A protein surface that mixes charged and nonpolar side chains sets a binder two tasks at once. The greasy patches must be covered closely enough to exclude water, while any charged or polar group buried along the way needs a new partner to replace the water it loses. The target here, an ANR family transcriptional regulator from Pasteurellaceae, presented such a surface, mostly on helices, and the binder was an antibody Fv. All structures were predictions, and every change in binding was computed from them rather than measured.

Target sequence: MDEKEQKHKEVAEKAAETERNGDYEKAARYWTKASLLTAKSAEFNWCNARSQFCQRMATRPFTGASK

Starting heavy and light variable domains: VH: EVQLVESGGGLVQPGGSLRLSCATSGYTFDDYVIHWMRQAPGKGLEWVAGIIAYSGITSHNQRFMDRFTISVDKSTSTAYMQMNSLRAEDTAVYYCARGELIEEEGEVIMLAVWGQGTLVTVSS VL: DIQMTQSPSSLSASVGDRVTITCRASQDVLSWLNWYQQKPGKAPKLLIYYAKSLQSGVPSRFSGSGSGTDYTLTISSLQPEDFATYYCQQDLNNKSTFGQGTKVEIK

Backbone model:
């Protein structure tokens, strides 16, 4: 596996974990970073869609524990 | 030492074309994004476009989408901007800059390293 | 596209003055906002990223604050080398927009 595509996978996993924990501002940054690490158009589009979703969620914080 | 050096500027008549180059050195080209900005004499900065060096995926300021295109050549670590149908208002210094990523804490720094700029003059 | 409006467009100040420059975005940029300094004939220099993080090598008299649509660059005690033009820049969604700039001149 390409080293950059491996890093993409790692950062996307971190983004997903951060999103599940409700830290949407941070998750949005991780998703955007993940999009920069892949040459696959589908992965790029998915990461950016998740980033935009997280940006919207950040303007209406979920009621879970704050970080 | 990280360096970005723009070239290809000059004098051109309205309707003409120019190809700008951004030669990079001192880092792994594929790990970063390259952005193009411009600054008309006495005016502010304007973002033109960006390209992910690894993937070739681009983003564009809609004001220029139909006339300016960007690309990379990984084998020479160089980014390019093709400018067509040039007009007097395109007269500016054009900069390339490297988009930075901060691995720690997930923060992104966009434009920490800039070239010196290349002057494009469009006049009759 | 997100529009960035800086104010003031120019100001005159003396060495030692506290200077504030504001930047307003047309929509929430979630602190994805950077500040640059540019001197005549030179490329811009990054000062502040992510609204308030100080770039390496930048003097601590520079600070950034704000959130949502309203951001501020502050120079706590203006020095002779700080006379320059300052720009804000948003970088949300892999696109970028600069403010029109604020020129800080010696009084």
């Amino acid at each position: 596996m390409d080293e950059k595509e491996q890093k993409h996978k790692e950062v996307a996993e971190k983004a997903a974990e951060t999103e599940r924990n409700g830290d949407y501002e941070k998750a949005a940054r991780y998703w955007t970073k993940a999009s920069l690490l892949t040459a696959k158009s589908a992965e790029f589009n998915w990461c950016n869609a998740r980033s935009q979703f997280c940006q919207r969620m950040a303007t209406r914080p979920f009621t879970g524990a704050s970080k | 030492e990280v360096q970005l050096v723009e070239s290809g500027g000059g004098l051109v008549q309205p309707g003409g074309s120019l190809r700008l180059s951004c030669a990079t050195s001192g880092y792994t080209f594929d790990d970063y994004v390259i952005h193009w900005m411009r600054q008309a004499p006495g005016k502010g900065l304007e973002w033109v476009a960006g390209i992910i060096a690894y993937s070739g995926i681009t983003s564009h300021n809609q004001r220029f989408m139909d006339r300016f295109t960007i690309s990379v050549d990984k084998s020479t670590s160089t980014a390019y901007m093709q400018m067509n149908s040039l007009r007097a208002e395109d007269t500016a210094v054009y900069y390339c800059a490297r988009g930075e990523l901060i691995e720690e804490e997930g923060e992104v720094i966009m434009l920490a390293v800039w070239g010196q700029g290349t002057l494009v003059t469009v006049s009759s | 596209d997100i529009q960035m409006t800086q104010s003031p467009s120019s100001l005159s100040a003396s060495v030692g003055d506290r200077v504030t420059i504001t930047c307003r975005a047309s929509q929430d940029v979630l602190s994805w906002l950077n500040w640059y300094q540019q001197k005549p004939g030179k490329a811009p220099k990054l000062l502040i990223y992510y609204a308030k993080s100080l770039q390496s090598g930048v003097p601590s008299r520079f600070s950034g604050s704000g959130s949502g649509t309203d951001y501020t660059l502050t120079i706590s005690s203006l020095q002779p080398e700080d006379f320059a033009t300052y720009y804000c820049q948003q970088d949300l969604n892999n696109k970028s927009t600069f403010g029109q700039g604020t020129k800080v001149e010696i009084k």

Residues are numbered sequentially along each chain, not by an antibody numbering scheme, and binder residues are labelled heavy or light. At the start, the heavy chain lay against target K4, K33, L36 to A39 and F44, while the light chain met target R29, T32, N48, Q55 and T59. Each candidate was made from the baseline, the best design so far, and compared with it.

The first candidate carried heavy S55Q, in CDR-H2, where the serine rested against target A39. Predicted affinity fell, and no reliable pose emerged. A small residue may suit this close approach to a target loop better than a long glutamine, although there were no new contacts to confirm that. The serine stayed.

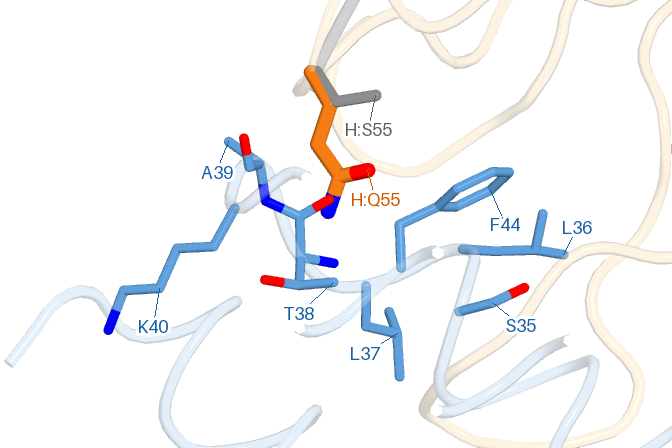
Heavy S55Q, laid onto the baseline pose near target T38, A39 and K40, with the old side chain gray, the new one orange and target residues blue. Each close-up shows one of several predicted models, with close polar atoms joined by dashes; the text follows the consensus of the predictions, so the two can differ.

Heavy I52W changed an isoleucine in the same loop that packed against target L36 and F44. The modelled hold on the target was essentially unchanged. Tryptophan met the same residues, and elsewhere heavy L101 reached target K33 and light L30 reached target T59. There was evidently room for the larger side chain but no clear reward, and the baseline stood.

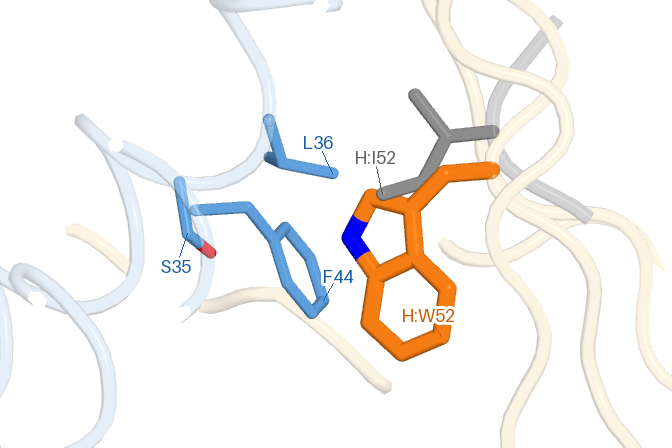
Heavy I52W beside target L36 and F44.

The next candidate combined heavy Y54H with light L92F. The tyrosine hydrogen-bonded to target D2 and E5 and lay against target K4, L37, T38 and A39; the leucine, in CDR-L3, touched target Q55. Predicted binding strength was lower than for the baseline, with no dependable pose. Histidine's smaller, more polar ring may have covered the patch poorly, but either edit could have been responsible. Neither was kept.

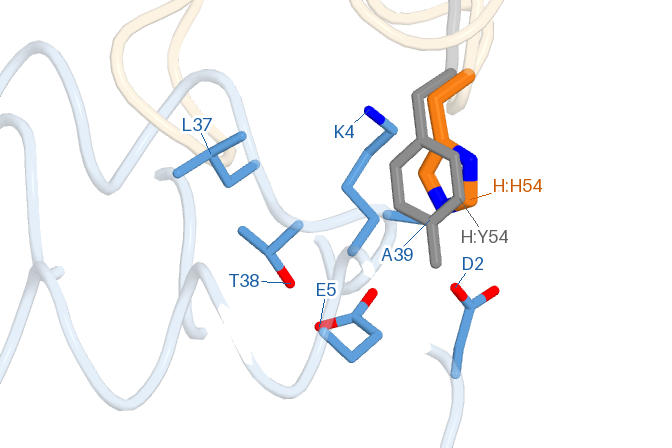
Heavy Y54H, laid onto the baseline pose among target D2, K4, E5 and L37 to A39.

Heavy Y54F removed only the hydroxyl of that tyrosine, the group able to bond to target D2 and E5. The edit was predicted to benefit binding and entered the baseline. The hydrogen bonds disappeared, but the ring kept its packing, while heavy I57 gained contact with target A39 and light L30 with target T59. The ring was probably the useful part. Hydrogen bonds to exposed carboxylates often earn little, because water serves those groups about as well.

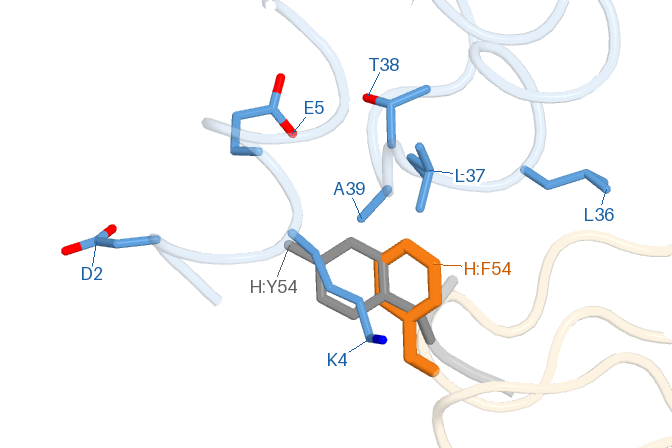
Heavy Y54F with target D2, K4, E5 and L36 to A39.

Heavy I57R put a charged residue in place of a CDR-H2 isoleucine that now touched target A39 and F44. The model left the strength of the interface about where it was. Arginine still packed on target F44, as its long stem and flat guanidinium group allow, but no longer on A39. Heavy L101 picked up target L37, while several contacts lapsed, including that of heavy I52 with target F44. Gains and losses apparently balanced, and the baseline did not change.

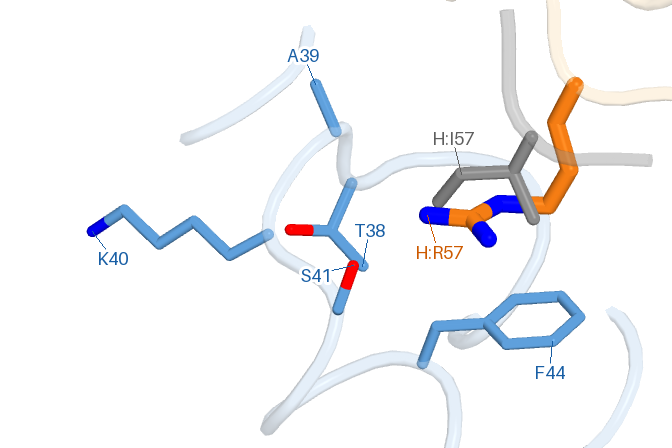
Heavy I57R near target A39, K40, S41 and F44.

Heavy I57R was then paired with heavy I102L, at a CDR-H3 position whose isoleucine made no steady contact with the target. After these edits, predicted affinity was much higher, and both were carried forward. Heavy R57 again lay on target F44, and heavy L102 reached target K4. Heavy L101 added target L37 and heavy E104 formed a salt bridge with target K7, although heavy D31 came close to the like-charged target E3 and light Y50 lost its hydrogen bond to target R29.

Since the arginine alone had been neutral, the leucine, alone or in concert with it, was the likely source of the gain. Moving the side-chain branch one carbon away from the backbone may have let CDR-H3 settle against the target's first helix.

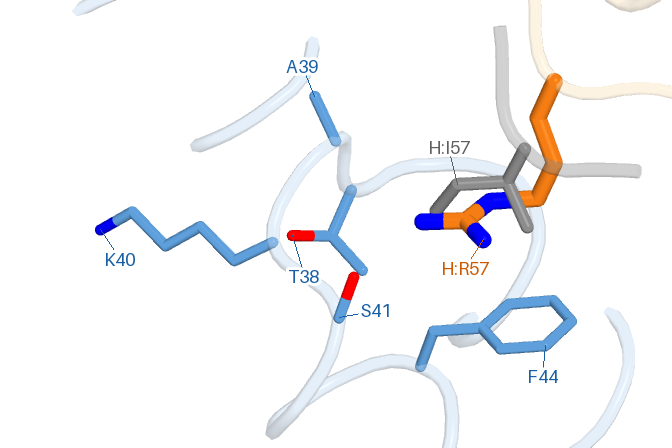
Heavy I57R, in the candidate that also carried heavy I102L, near target A39, K40, S41 and F44.

Light W32F shrank a CDR-L1 tryptophan that covered target A28 and R29. The variant showed a large loss of predicted affinity and could not be placed with confidence. In these surroundings, the broader indole may have been needed to cover the helix and the stem of its arginine, though the missing pose left this uncertain. The tryptophan was retained.

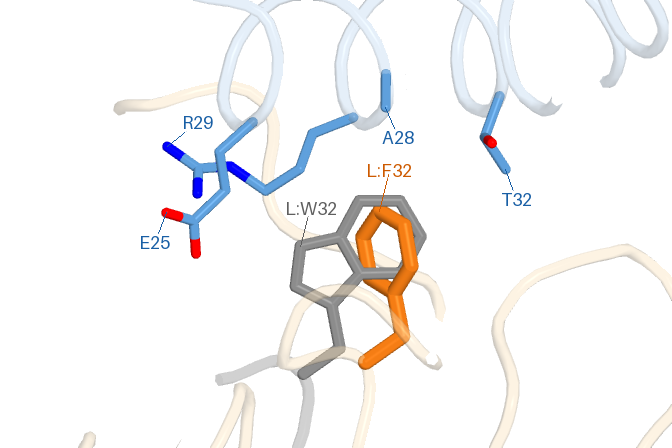
Light W32F beside target A28, R29 and T32.

Heavy F54L/G106W altered the ring lying on target K4, L37 and T38, together with a CDR-H3 glycine that only grazed target R29 and K33. The computed hold on the target loosened sharply, and no convincing pose remained. Leucine lacks a flat aromatic face, and tryptophan cannot easily adopt every backbone shape open to glycine. Either could account for the result, and both edits were dropped.

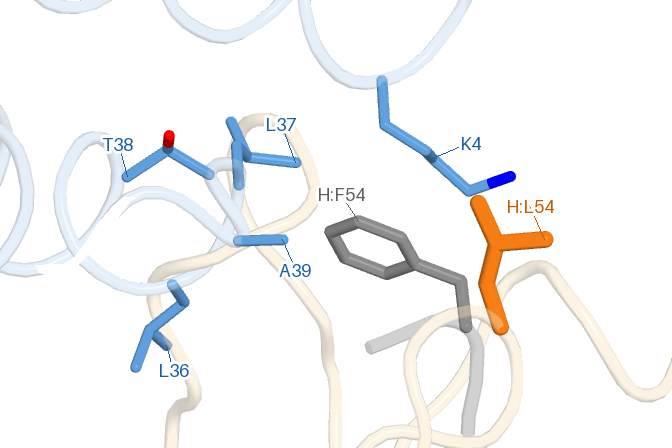
Heavy F54L, laid onto the baseline pose near target K4, L37 and T38.

Heavy F54W instead enlarged the ring over target K4, L37 and T38. Binding strength seemed level with the baseline in the prediction. Tryptophan kept those contacts and added target A39, but heavy S55 lost that same alanine and light Y50 lost a hydrogen bond to target E25. The larger ring seemed mainly to take over its neighbour's contact, and phenylalanine remained.

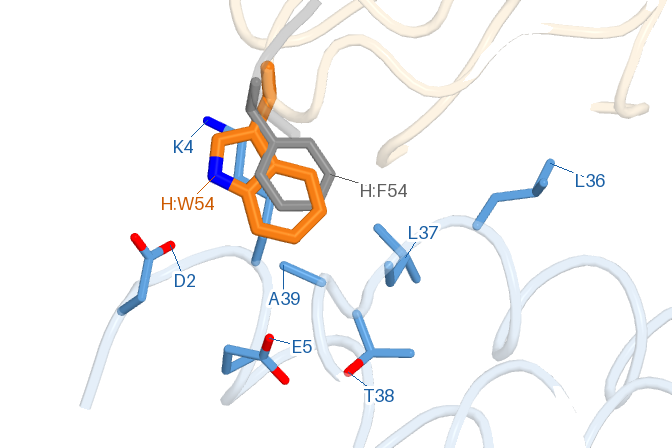
Heavy F54W with target K4 and L37 to A39.

Heavy D30T replaced a CDR-H1 aspartate that made only glancing contact with target K4. The edit was predicted to be strongly detrimental, yielded no trustworthy pose and was discarded. So slight a contact did not explain so large an effect. The aspartate may have supported the loop's shape or contributed a longer-range attraction to the target's lysines.

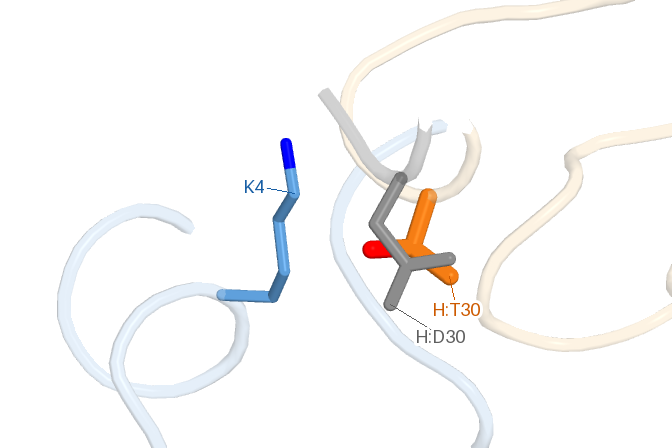
Heavy D30T near target K4.

Heavy I52Y changed the isoleucine that by now packed only on target L36. According to the model, the interface weakened greatly, so the isoleucine stayed. Tyrosine touched target L36 and L37, and heavy E104 gained a backbone hydrogen bond to target Y30, but heavy L101 lost both target leucines. Size alone was an unlikely cause, since tryptophan had been tolerated in an earlier baseline. More probably, this particular ring displaced a well-placed neighbour.

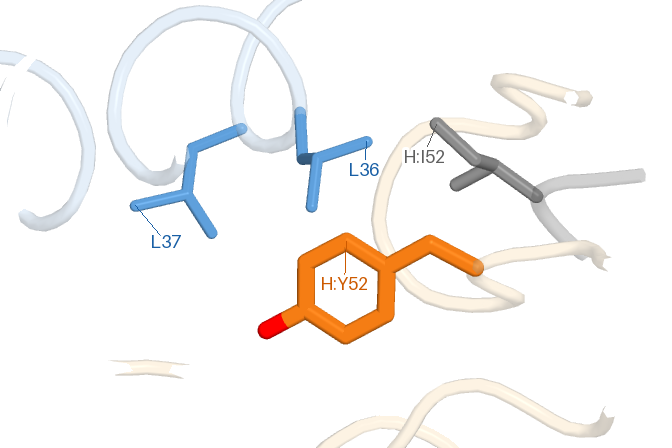
Heavy I52Y against target L36 and L37.

Light Y50L replaced a CDR-L2 tyrosine that hydrogen-bonded to target E25 and packed on target R29. Afterwards, the expected affinity was about the same. Leucine preserved the packing without the hydrogen bond. Heavy V108 gained target L36, while heavy L102 left target K4 and heavy E105 lost its salt bridge to target K14. Nonpolar contact with the arginine appeared sufficient at light position 50, but the edit was not adopted.

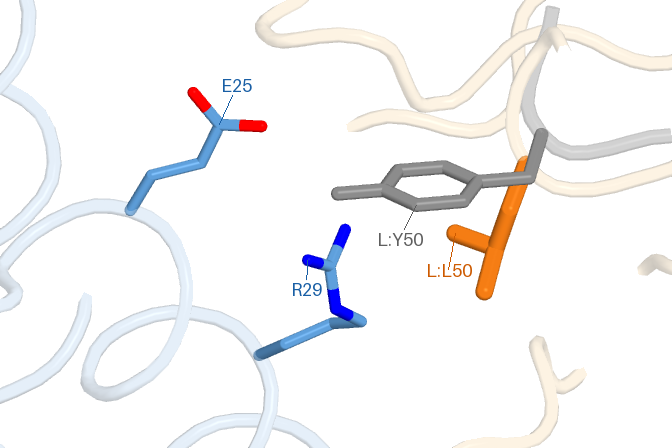
Light Y50L near target E25 and R29.

Heavy D31S/L101V/E104Q/G106N touched several parts of the site. Heavy D31 formed a salt bridge with target K4 while lying near target E3, and heavy L101 covered target L36 and L37. Heavy E104 paired with target K7 and K14, and heavy G106 brushed target R29 and K33. Predicted affinity dropped steeply, with no credible pose, and the set was rejected. Removing acids that faced lysines, shortening a central leucine and constraining the glycine position were all plausible costs, but they could not be separated.

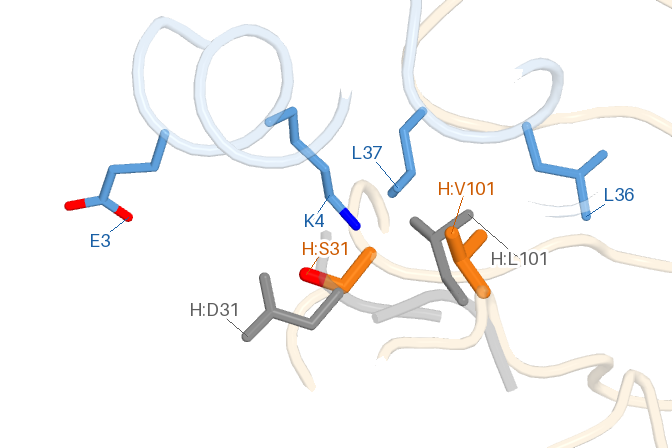
Heavy L101V and D31S with target E3, K4, L36 and L37.

Another candidate joined heavy E103S/E104N to light L30F/L92K. Heavy E103 made a backbone hydrogen bond to target K33, and heavy E104 made the salt bridges just described. Light L30 lay across target E25, Q55, A58 and T59, and light L92 met target Q55. The predicted hold on the target hardly changed, and the baseline was kept.

Heavy S103 and N104 hydrogen-bonded to target K33 and K7, respectively. Light F30 covered the same residues as the leucine, whereas light K92 scarcely reached target Q55. Heavy L102 also gained target E3 and K7. The salt bridges of heavy E104 were thus dispensable in this combination, perhaps because hydrogen bonding and added packing made up for them.

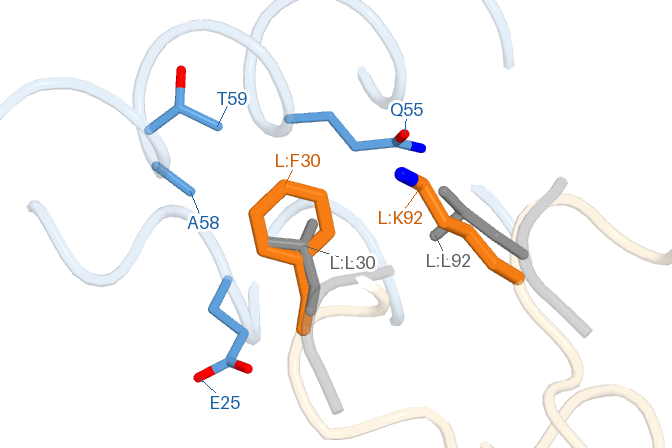
Light L30F and L92K with target E25, Q55, A58 and T59.

Light L92Y changed only the leucine against target Q55. Computed binding strength was below that of the baseline, and the leucine stayed. Tyrosine both packed on the glutamine and hydrogen-bonded to it, yet the salt bridges from heavy E104 to target K7 and from heavy E105 to target K14 were lost, as was the bond from light Y50 to target E25. The ring may have gained its local contact by shifting the fit of the whole Fv.

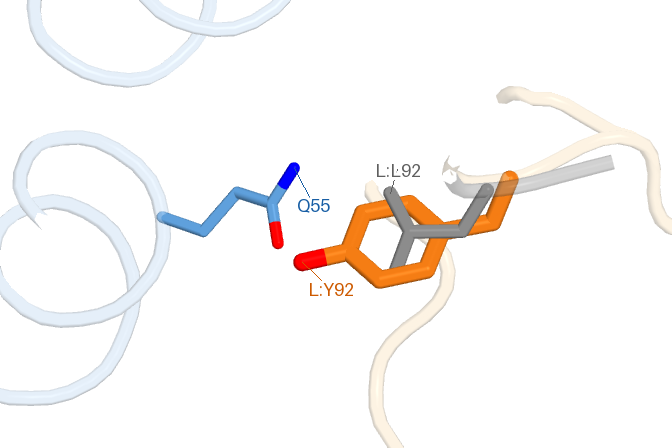
Light L92Y beside target Q55.

Heavy E107P replaced a CDR-H3 glutamate that formed a salt bridge with target R29. Relative to the baseline, the edit was predicted to favor binding, and it was carried forward. The salt bridge was gone, but the backbones of heavy P107 and G106 now hydrogen-bonded to target K33, and heavy V108 packed against that lysine. Proline restricts backbone rotation and probably held the loop with its carbonyls facing the lysine, an arrangement apparently worth more than the ion pair.

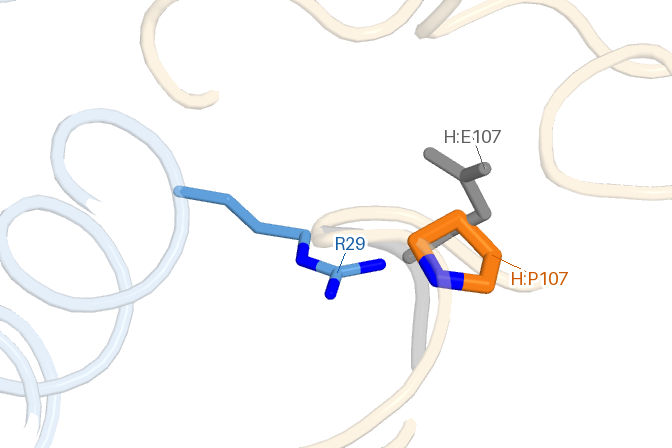
Heavy E107P near target R29.

Heavy I52V/E105D and light W32F/Y50I together made each of their positions smaller. Heavy I52 touched target L36, while heavy E105 formed a salt bridge with target K14 and both packed on and hydrogen-bonded to target Y30. Light W32 covered target A28 and R29, and light Y50 lay on target R29. The model indicated a stronger interface, and this candidate became the baseline.

Heavy V52, light F32 and light I50 kept their predecessors' packing partners. Heavy D105 retained only the hydrogen bond to target Y30, and heavy V108 left target K33. These contacts did not explain the gain, and no single edit could be credited. Light W32F had been very costly on its own in an earlier baseline, so its effect apparently depended on context, perhaps on light position 50 or heavy position 107, which had also faced target R29.

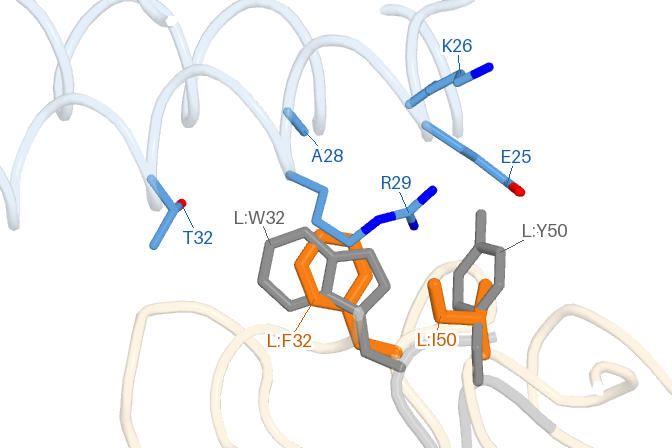
Light W32F and Y50I with target E25, A28 and R29.

That candidate was the best overall, with a confidently modelled interface and far better predicted binding than the starting design. It carried heavy I52V/Y54F/I57R/I102L/E105D/E107P and light W32F/Y50I.

Final sequence: VH: EVQLVESGGGLVQPGGSLRLSCATSGYTFDDYVIHWMRQAPGKGLEWVAGIVAFSGRTSHNQRFMDRFTISVDKSTSTAYMQMNSLRAEDTAVYYCARGELLEEDGPVIMLAVWGQGTLVTVSS VL: DIQMTQSPSSLSASVGDRVTITCRASQDVLSFLNWYQQKPGKAPKLLIYIAKSLQSGVPSRFSGSGSGTDYTLTISSLQPEDFATYYCQQDLNNKSTFGQGTKVEIK

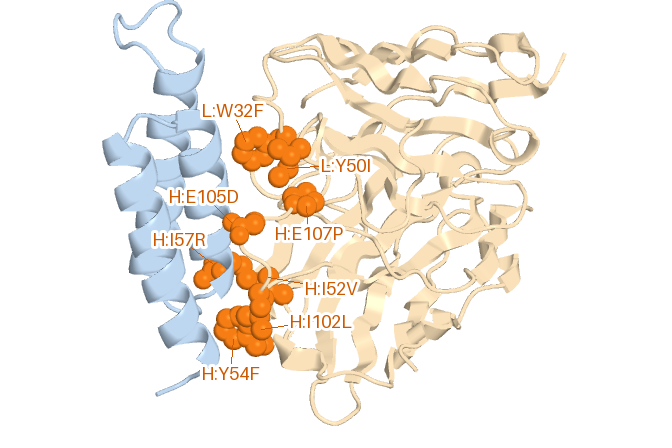
The final complex, with the target pale blue, the binder pale orange and the side chains that differ from the start shown as orange spheres.

For this target, the predictions favor a nonpolar core over target L36, L37 and the stem of K4, with leucine at heavy 101, a modest aliphatic residue at heavy 52 and a nonpolar aromatic ring at heavy 54. Beside it, they favor a small residue at heavy 55 against target A39, and accept either isoleucine or arginine at heavy 57 against target F44. In CDR-H3, they favor leucine at heavy 102 along the first helix, and a glycine and proline at heavy 106 and 107 that offer their backbone to target K33. The best design also kept aspartates at heavy 30 and 31 near target K4, and glutamate at heavy 104 near target K7 and K14, though that last charge could be traded in combination with other edits.

On the light chain, the predictions favor hydrophobic cover for target A28 and R29 from positions 32 and 50, best chosen together, and leucines at 30 and 92 around target Q55. They argue against glutamine at heavy 55, threonine at heavy 30, tyrosine at heavy 52 or light 92, and shrinking light 32 in isolation. Above all, they favor close packing and a well-shaped loop over added hydrogen bonds or salt bridges that disturb the rest of the interface.